The binder covers an arginine-rich surface of a SelB C-terminal domain-containing protein from Micrococcales, spanning several helices, the neighbouring strands and loops, and the end of the chain. The binder itself is a helical minibinder of 89 residues.

Target sequence: HDPASAGLGPAEAGVAAVEDKLRVSPFVAPESRELDALGLGSTELAAAARLGRLLRLPDEVVLLPDAPARAMRVLAALEQPFTLSQARQALGTTRRVAVPLLEHLDARGWTRRVDGSLRHVVR

Starting binder: MELSKEERLAASREYLNRVYRRLMREIEASGGYNVEQYRAAQEKMERAIEEAERRSGLDDEASREFFRQERIDAKGFFDFLIEEAEKRQ

Modelled complex:
């Protein structure tokens, strides 16, 4: 850890704390209150994303940039097809995080919706 | 008609999603989901991302963020596919 990182200035400590938590629990995104307490507003999060430190998803969800790939490994282990609830439970997270993450995967065609409410991993 | 920056990024995203789907169809048509096929597809996807960025004409910070994540996603996805293929060997 380099406390003098010039890329983020005063936001460096907050971003590093988020990174550390996400390295342990990749899909447990910090809540808005937690981000505020760390001094991470939209400007700071945008700067972190521009540097490739964090991935921003809709509704102020922040994850590590490799979270989509990690999600694929988790979802591939489920019986196919799977529900949103099964995905949320397997990822160990909340609907707030699971929905935009799954939509990110859907948009790339890495997962495919089947029968409206079910998803299948594209392998 | 001129497209906004946001519309051009949306078009790039849509194009790259189509490239992913095309590459997976090509792998299926070639008879297999193996490491060599996935590495070849990965190279094609990476070139498609480079071309999409060049053709977009965009170089602002939001666009750089978008294409950086696209490269991370491509690497992550094909690493995942290659790992799956190695389990089957």
């Amino acid at each position: 850890h380099d406390p003098a990182s010039a890329g983020l200035g005063p936001a460096e400590a907050g971003v590093a704390a988020v990174e550390d938590k996400l390295r342990v629990s990749p899909f447990v995104a910090p809540e808005s209150r937690e981000l505020d307490a760390l001094g991470l507003g939209s400007t700071e999060l945008a700067a972190a994303a521009r540097l490739g430190r964090l991935l921003r998803l809709p509704d102020e969800v922040v994850l590590l940039p490799d979270a989509p790939a990690r999600a694929m490994r988790v979802l591939a282990a489920l019986e196919q097809p799977f529900t949103l609830s099964q995905a949320r439970q397997a990822l160990g997270t909340t609907r707030r995080v699971a929905v935009p993450l799954l939509e990110h995967l859907d948009a790339r065609g890495w997962t495919r919706r089947v029968d409206g409410s079910l998803r299948h991993v594209v392998r | 008609m001129e497209l906004s920056k946001e519309e051009r990024l949306a078009a790039s995203r849509e194009y790259l999603n189509r490239v992913y789907r095309r590459l997976m169809r090509e792998i299926e048509a070639s008879g297999g989901y193996n490491v060599e096929q996935y590495r070849a597809a990965q190279e094609k996807m990476e070139r498609a991302i480079e071309e999409a960025e060049r053709r977009s004409g965009l170089d602002d910070e939001a666009s750089r963020e978008f294409f950086r994540q696209e490269r991370i996603d491509a690497k992550g996805f094909f690493d995942f596919l290659i790992e799956e293929a190695e389990k089957r060997q």

At the start, binder helix 3 supplies most of the interface, reaching from target R50 past W110 to R73, while helix 1 meets target A107, R108 and W110. Every structure and outcome here is a computed prediction, and no binding has been measured.

## Candidate 1: M24S

Predicted binding is stronger with M24S. The helix 1 methionine only grazes target R123, whereas serine hydrogen-bonds to the backbone of target G109 and lies against V122. Binder I27 now reaches target V122 and R123, and binder E28 forms a salt bridge with target R112, although binder N17 loses its hydrogen bond to target A107. A small polar residue probably lets helix 1 settle closer. This becomes the parent sequence.

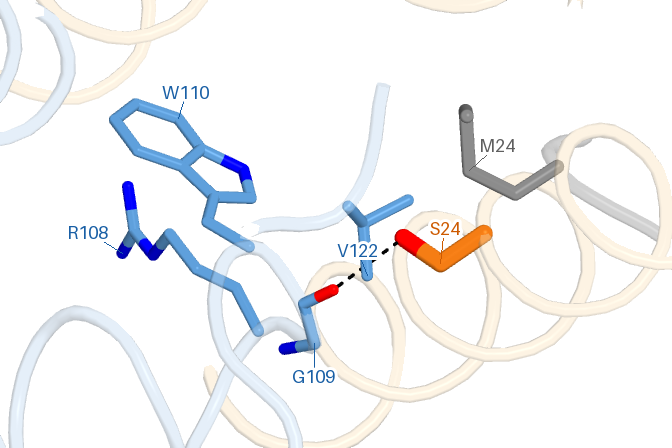
M24S with target R108, G109, W110 and V122, the old binder overlaid on the new pose; the old side chain is gray, the new one orange and target residues blue. Throughout, dashed lines are the polar contacts of just the one model drawn; only those that persist from model to model count as bonds in the text.

## Candidate 2: E61D

E61D leaves predicted affinity about the same. The shorter acid on helix 3 keeps both the contact and the salt bridge with target R50, suggesting that either length serves. The parent sequence stays.

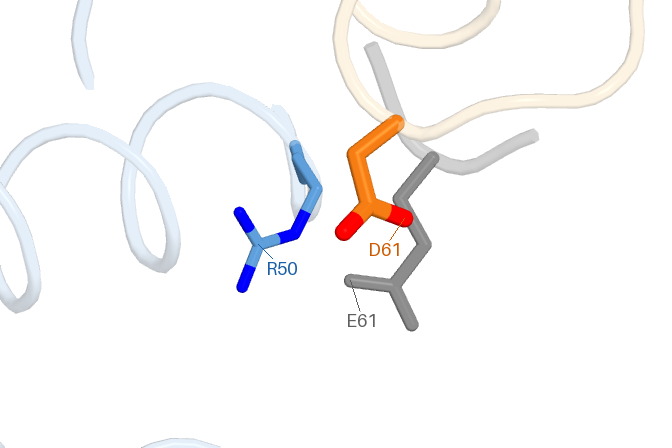
E61D with target R50.

## Candidate 3: S24R

S24R is expected to reduce affinity. Arginine touches target V122 and R123 and hydrogen-bonds to the R123 backbone, but serine's bond to target G109 is gone. Binder R21 also loses its hydrogen bond to target A107, and binder R13 comes near the like charge of target R108. As with methionine, a long side chain seems to seat helix 1 less well, despite the new hydrogen bonds that appear.

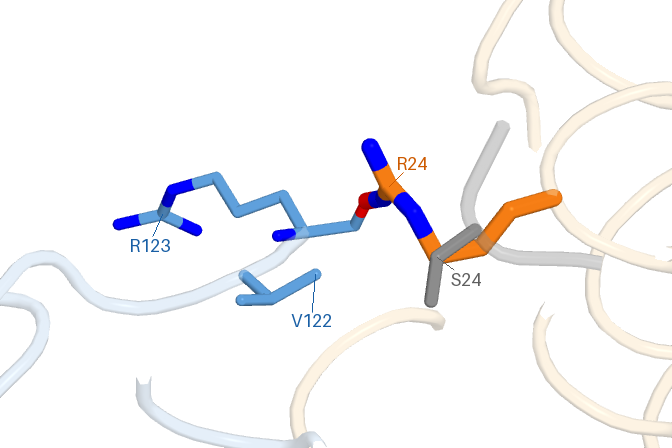
S24R with target V122 and R123, the old binder overlaid on the new pose.

## Candidate 4: D73G

The modelled interface deteriorates sharply with D73G. In helix 3, aspartate hydrogen-bonds to target H104, pairs with R108 and rests against W110; glycine retains only a faint touch on W110. Binder E65 and Q69 also lose contacts with target R56, L55 and P65. The acid appears to anchor this stretch, and glycine's flexibility may loosen the helix further.

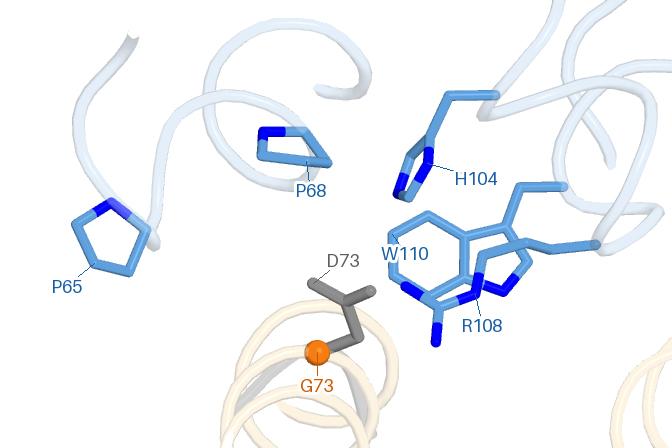
D73G with target P65, P68, H104, R108 and W110.

## Candidate 5: G76I

With G76I, predicted affinity is much lower. The helix 3 glycine sits just within reach of target A69 and R73. Isoleucine makes fuller contact with A69, but binder E65 loses its salt bridge to target R56, and binder Q69 lets go of target L55 and P65. The branched side chain plausibly acts as a wedge, displacing the helix.

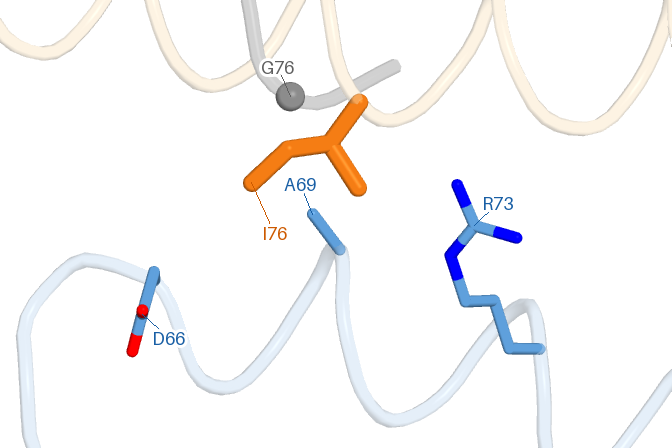
G76I with target D66, A69 and R73.

## Candidate 6: D73E

D73E makes no appreciable difference to predicted binding. Glutamate preserves the interactions with target H104, R108 and W110 and adds contact with P68, while peripheral contacts come and go. Set beside the glycine result, this suggests that the acidic side chain matters more than its exact length. The parent sequence keeps aspartate.

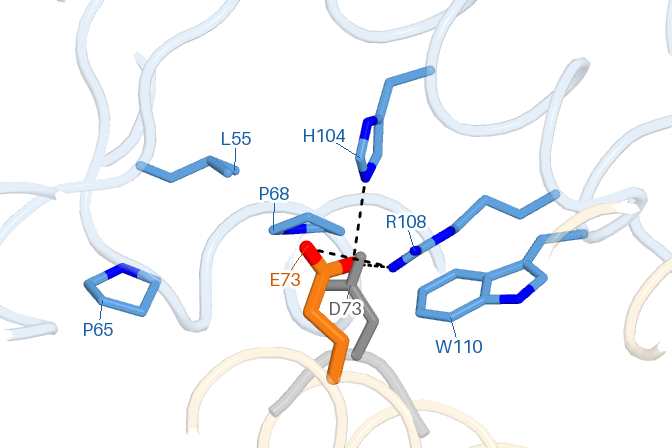
D73E with target L55, P65, P68, H104, R108 and W110.

## Candidate 7: E28Q

E28Q is predicted to impair binding. The helix 1 glutamate forms a salt bridge with target R112, hydrogen-bonds to H120 and touches V122. Glutamine still reaches V122, but offers R112 only a neutral hydrogen bond and misses H120; binder I27 also leaves target V122. Since the two side chains are similar in size, the lost charge is the likely cause.

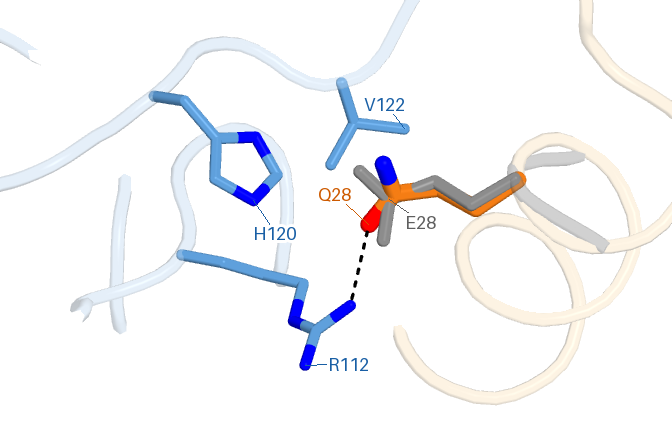
E28Q with target R112, H120 and V122.

## Candidate 8: Y38F

Predicted binding is weaker with Y38F. In the parent sequence this helix 2 tyrosine only brushes target R123, and phenylalanine makes no lasting target contact. The larger changes are in helix 1: binder S24 trades its bond to target G109 for one to R112, and binder R21 and I27 lose target A107 and V122. The hydroxyl may help position helix 1 indirectly, but its own contacts do not explain the result.

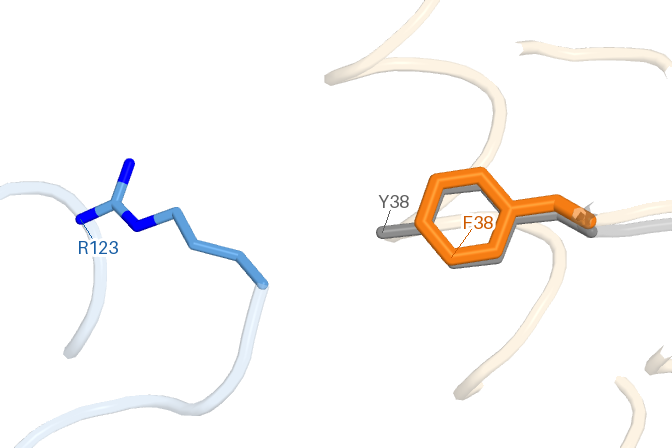
Y38F with target R123.

## Candidate 9: F80I

F80I lowers predicted affinity. The phenylalanine ring on helix 3 spreads across target M72, R73, A76, V121 and R123, while isoleucine reaches only M72 and R73. Helix 1 contacts with target A107 and V122 also fall away. Hydrophobicity alone seems insufficient here, as the patch appears to need the breadth of a ring.

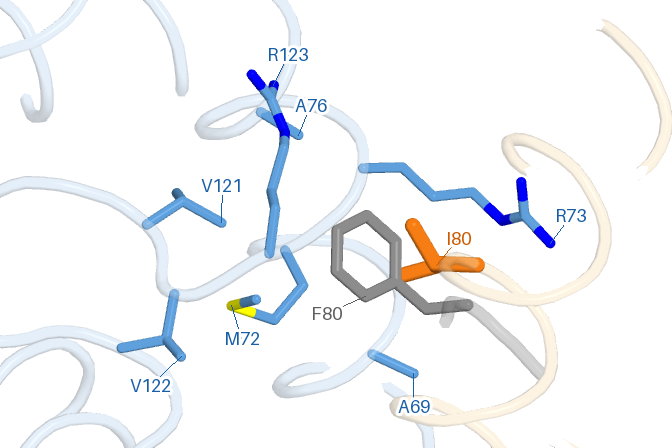
F80I with target A69, M72, R73, A76, V121, V122 and R123.

## Candidate 10: R21L

The modelled interface deteriorates with R21L. Arginine on helix 1 hydrogen-bonds to the backbone of target A107, whereas leucine has no persistent contact with the target. An exposed backbone carbonyl suits a hydrogen-bond donor, and leucine's lack of one probably accounts for the loss.

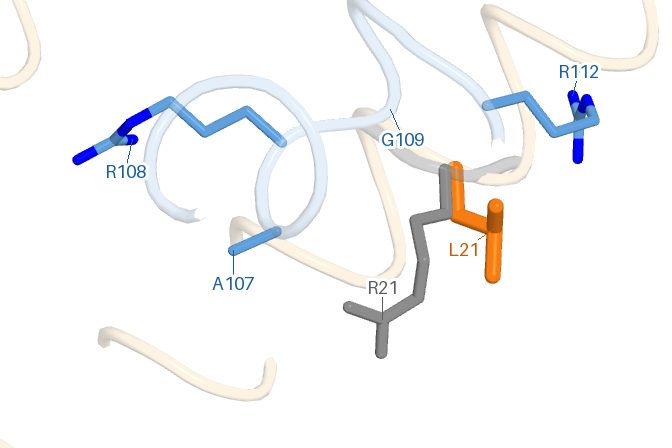
R21L with target A107, R108, G109 and R112.

## Candidate 11: E65D

E65D is expected to reduce affinity greatly. Glutamate on helix 3 lies along target A49 and R50 and forms a salt bridge with R56. Aspartate loses these interactions and only skims target L51. The charge is unchanged, so reach is the likely problem: unlike positions 61 and 73, this one does not accept both acids.

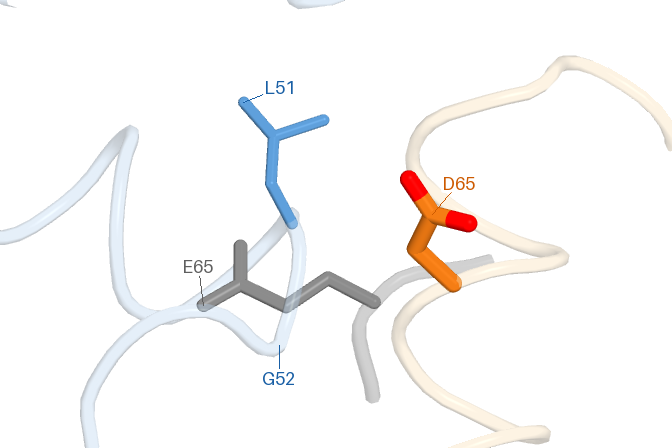
E65D with target L51 and G52, the old binder overlaid on the new pose.

## Candidate 12: L81Y

Predicted binding is far weaker with L81Y. Leucine on helix 3 rests against target R123; tyrosine keeps that contact and adds a hydrogen bond to the V122 backbone. However, binder N17, Y20 and R21 lose contacts with target A107 and R108, and binder R13 approaches the positive charge of target R108. Accommodating the ring probably shifts helix 1, costing more than the new bond returns.

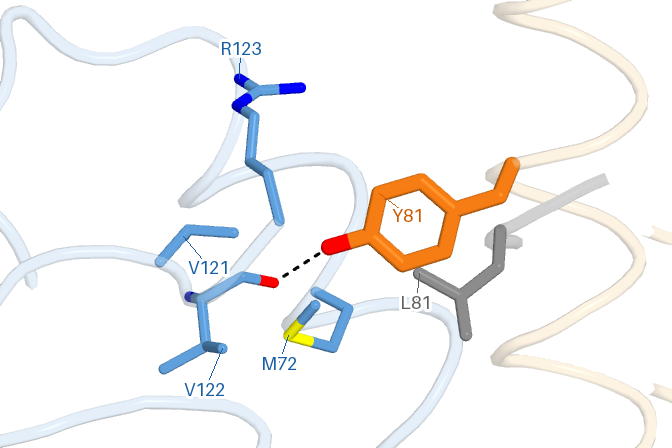
L81Y with target M72, V121, V122 and R123.

## Candidate 13: R21H

With R21H, predicted affinity is essentially unchanged. Histidine keeps the hydrogen bond to the target A107 backbone and nestles against A107 and G109, while binder N17 loses its contact with A107. Together with the leucine result, this points to hydrogen bonding rather than a full positive charge as the requirement. The parent sequence retains arginine.

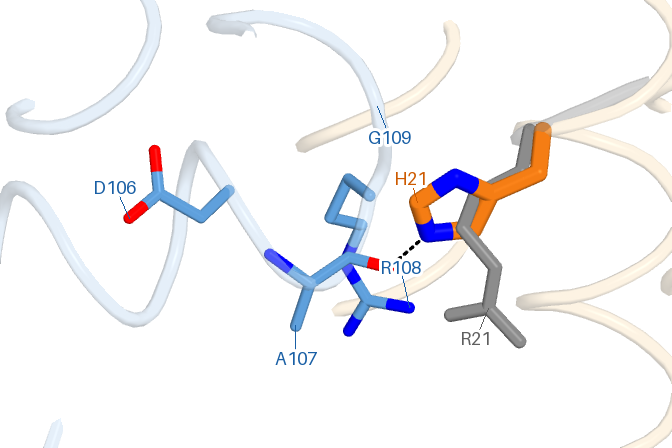
R21H with target D106, A107, R108 and G109.

## Candidate 14: E61P

The modelled interface holds steady with E61P. Proline still touches target R50 but cannot form glutamate's salt bridge, so that peripheral charge pair apparently contributes little. The position lies near the start of helix 3, where proline is often tolerated. The substitution is not carried forward.

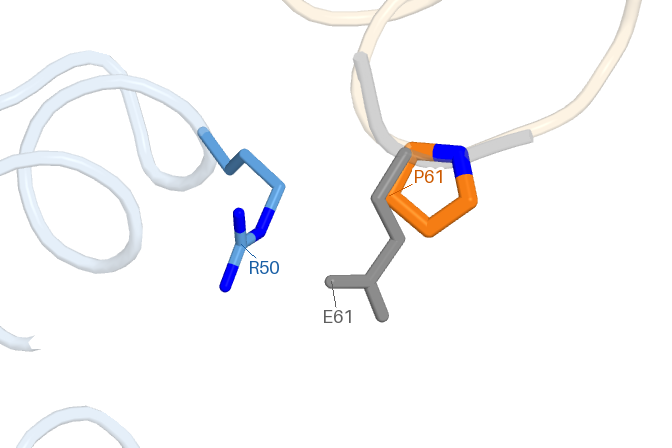
E61P with target R50.

## Candidate 15: R68M

R68M is expected to enhance affinity. The helix 3 arginine hydrogen-bonds to the backbone of target R50 and touches L51 and G52. Methionine gives up that bond but fits against R50, L51 and G52, and binder R64 gains contact with target R50. A flexible nonpolar side chain probably suits this patch better, and it removes a positive charge beside a target arginine. The parent sequence now carries M24S/R68M.

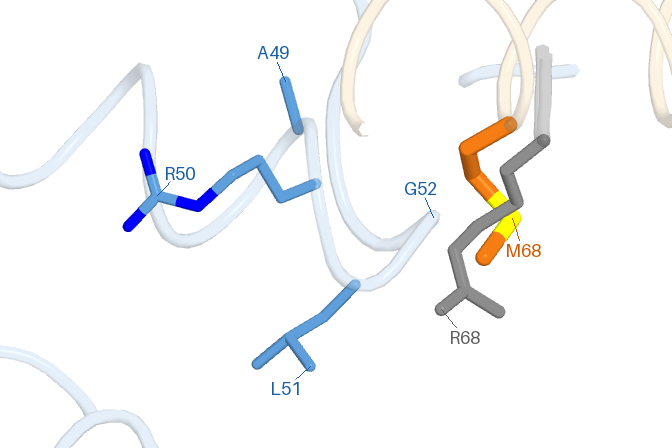
R68M with target A49, R50, L51 and G52.

## Candidate 16: R22E

Predicted binding stays about level with R22E. Neither residue at this helix 1 position makes sustained contact with the target. Extra negative charge seems to bring little without a partner in reach, even against so basic a surface, and the parent sequence is kept.

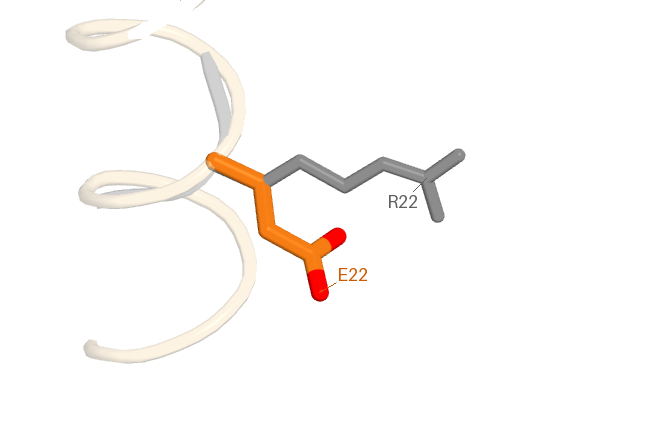
R22E, with no target residue near enough to be drawn.

## Candidate 17: N17F

N17F is predicted to impair binding. Both asparagine and phenylalanine touch target A107, but with the ring present, binder R21 and S24 lose their hydrogen bonds to the backbone of target A107 and G109. Binder E65 also loses contact with target R50. The added bulk may hold helix 1 away from its backbone partners.

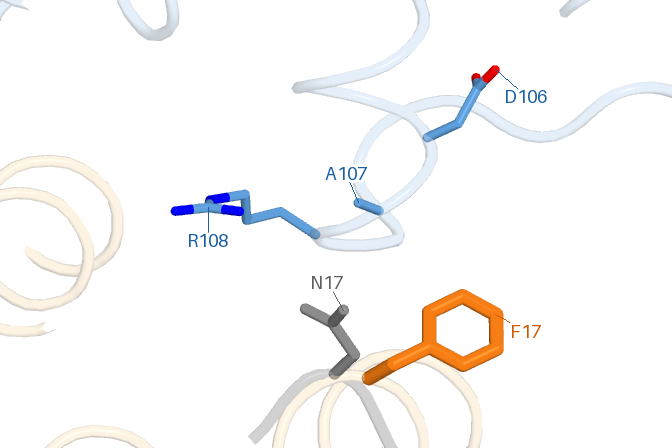
N17F with target D106, A107 and R108.

## Candidate 18: E61D

E61D, now on the M24S/R68M parent sequence, leaves predicted affinity much as it was. Aspartate again reproduces glutamate's contact and salt bridge with target R50, consistent with a tolerant position. The parent sequence keeps glutamate.

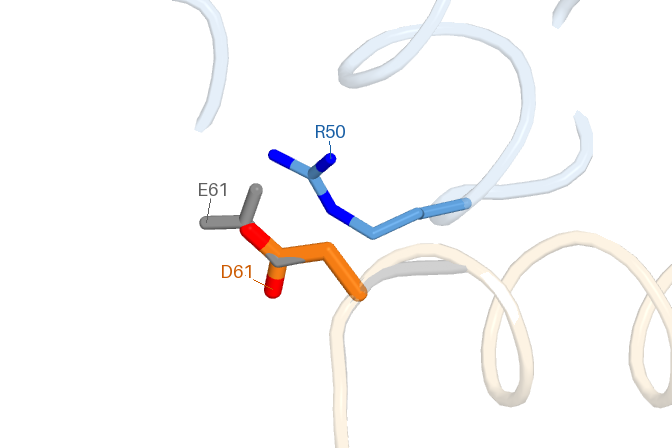
E61D with target R50.

## The resulting design

The best design overall is M24S/R68M. Its predicted binding is far stronger than that of the starting binder, and its interface is modelled with confidence.

Final binder: MELSKEERLAASREYLNRVYRRLSREIEASGGYNVEQYRAAQEKMERAIEEAERRSGLDDEASREFFMQERIDAKGFFDFLIEEAEKRQ

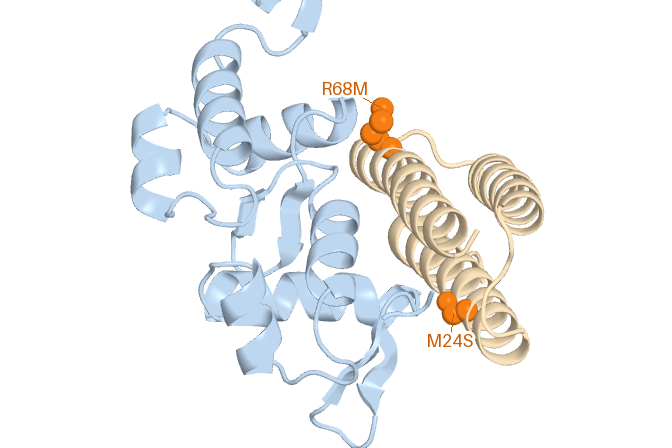
The whole final complex, with the target in pale blue, the binder in pale orange and the side chains that differ from the start as orange spheres.

## What this target wants from a binder

Along binder helix 3, the predictions favor precisely placed acids and well-fitted nonpolar residues. Position 65 needs glutamate's reach to target R56, while position 73 takes either acid against target H104, R108 and W110. Methionine is preferred over arginine at 68, beside target R50 to G52, and phenylalanine over isoleucine at 80, across target M72, R73 and A76. Glycine at 76 and leucine at 81 appear to leave room for a close fit.

On binder helix 1, they favor a small polar residue at 24 facing target G109, a hydrogen-bond donor at 21 for the target A107 backbone, and glutamate at 28 for target R112 and H120. Tyrosine is preferred to phenylalanine at 38 in helix 2, for unclear reasons. Binder positions 22 and 61 tolerate the substitutions tried.

The predictions argue against added bulk at binder positions 17, 24, 76 and 81, against removing the charge at 28 or 73, and against shortening the acid at 65. A new local contact is a poor trade when it displaces established ones elsewhere on the target.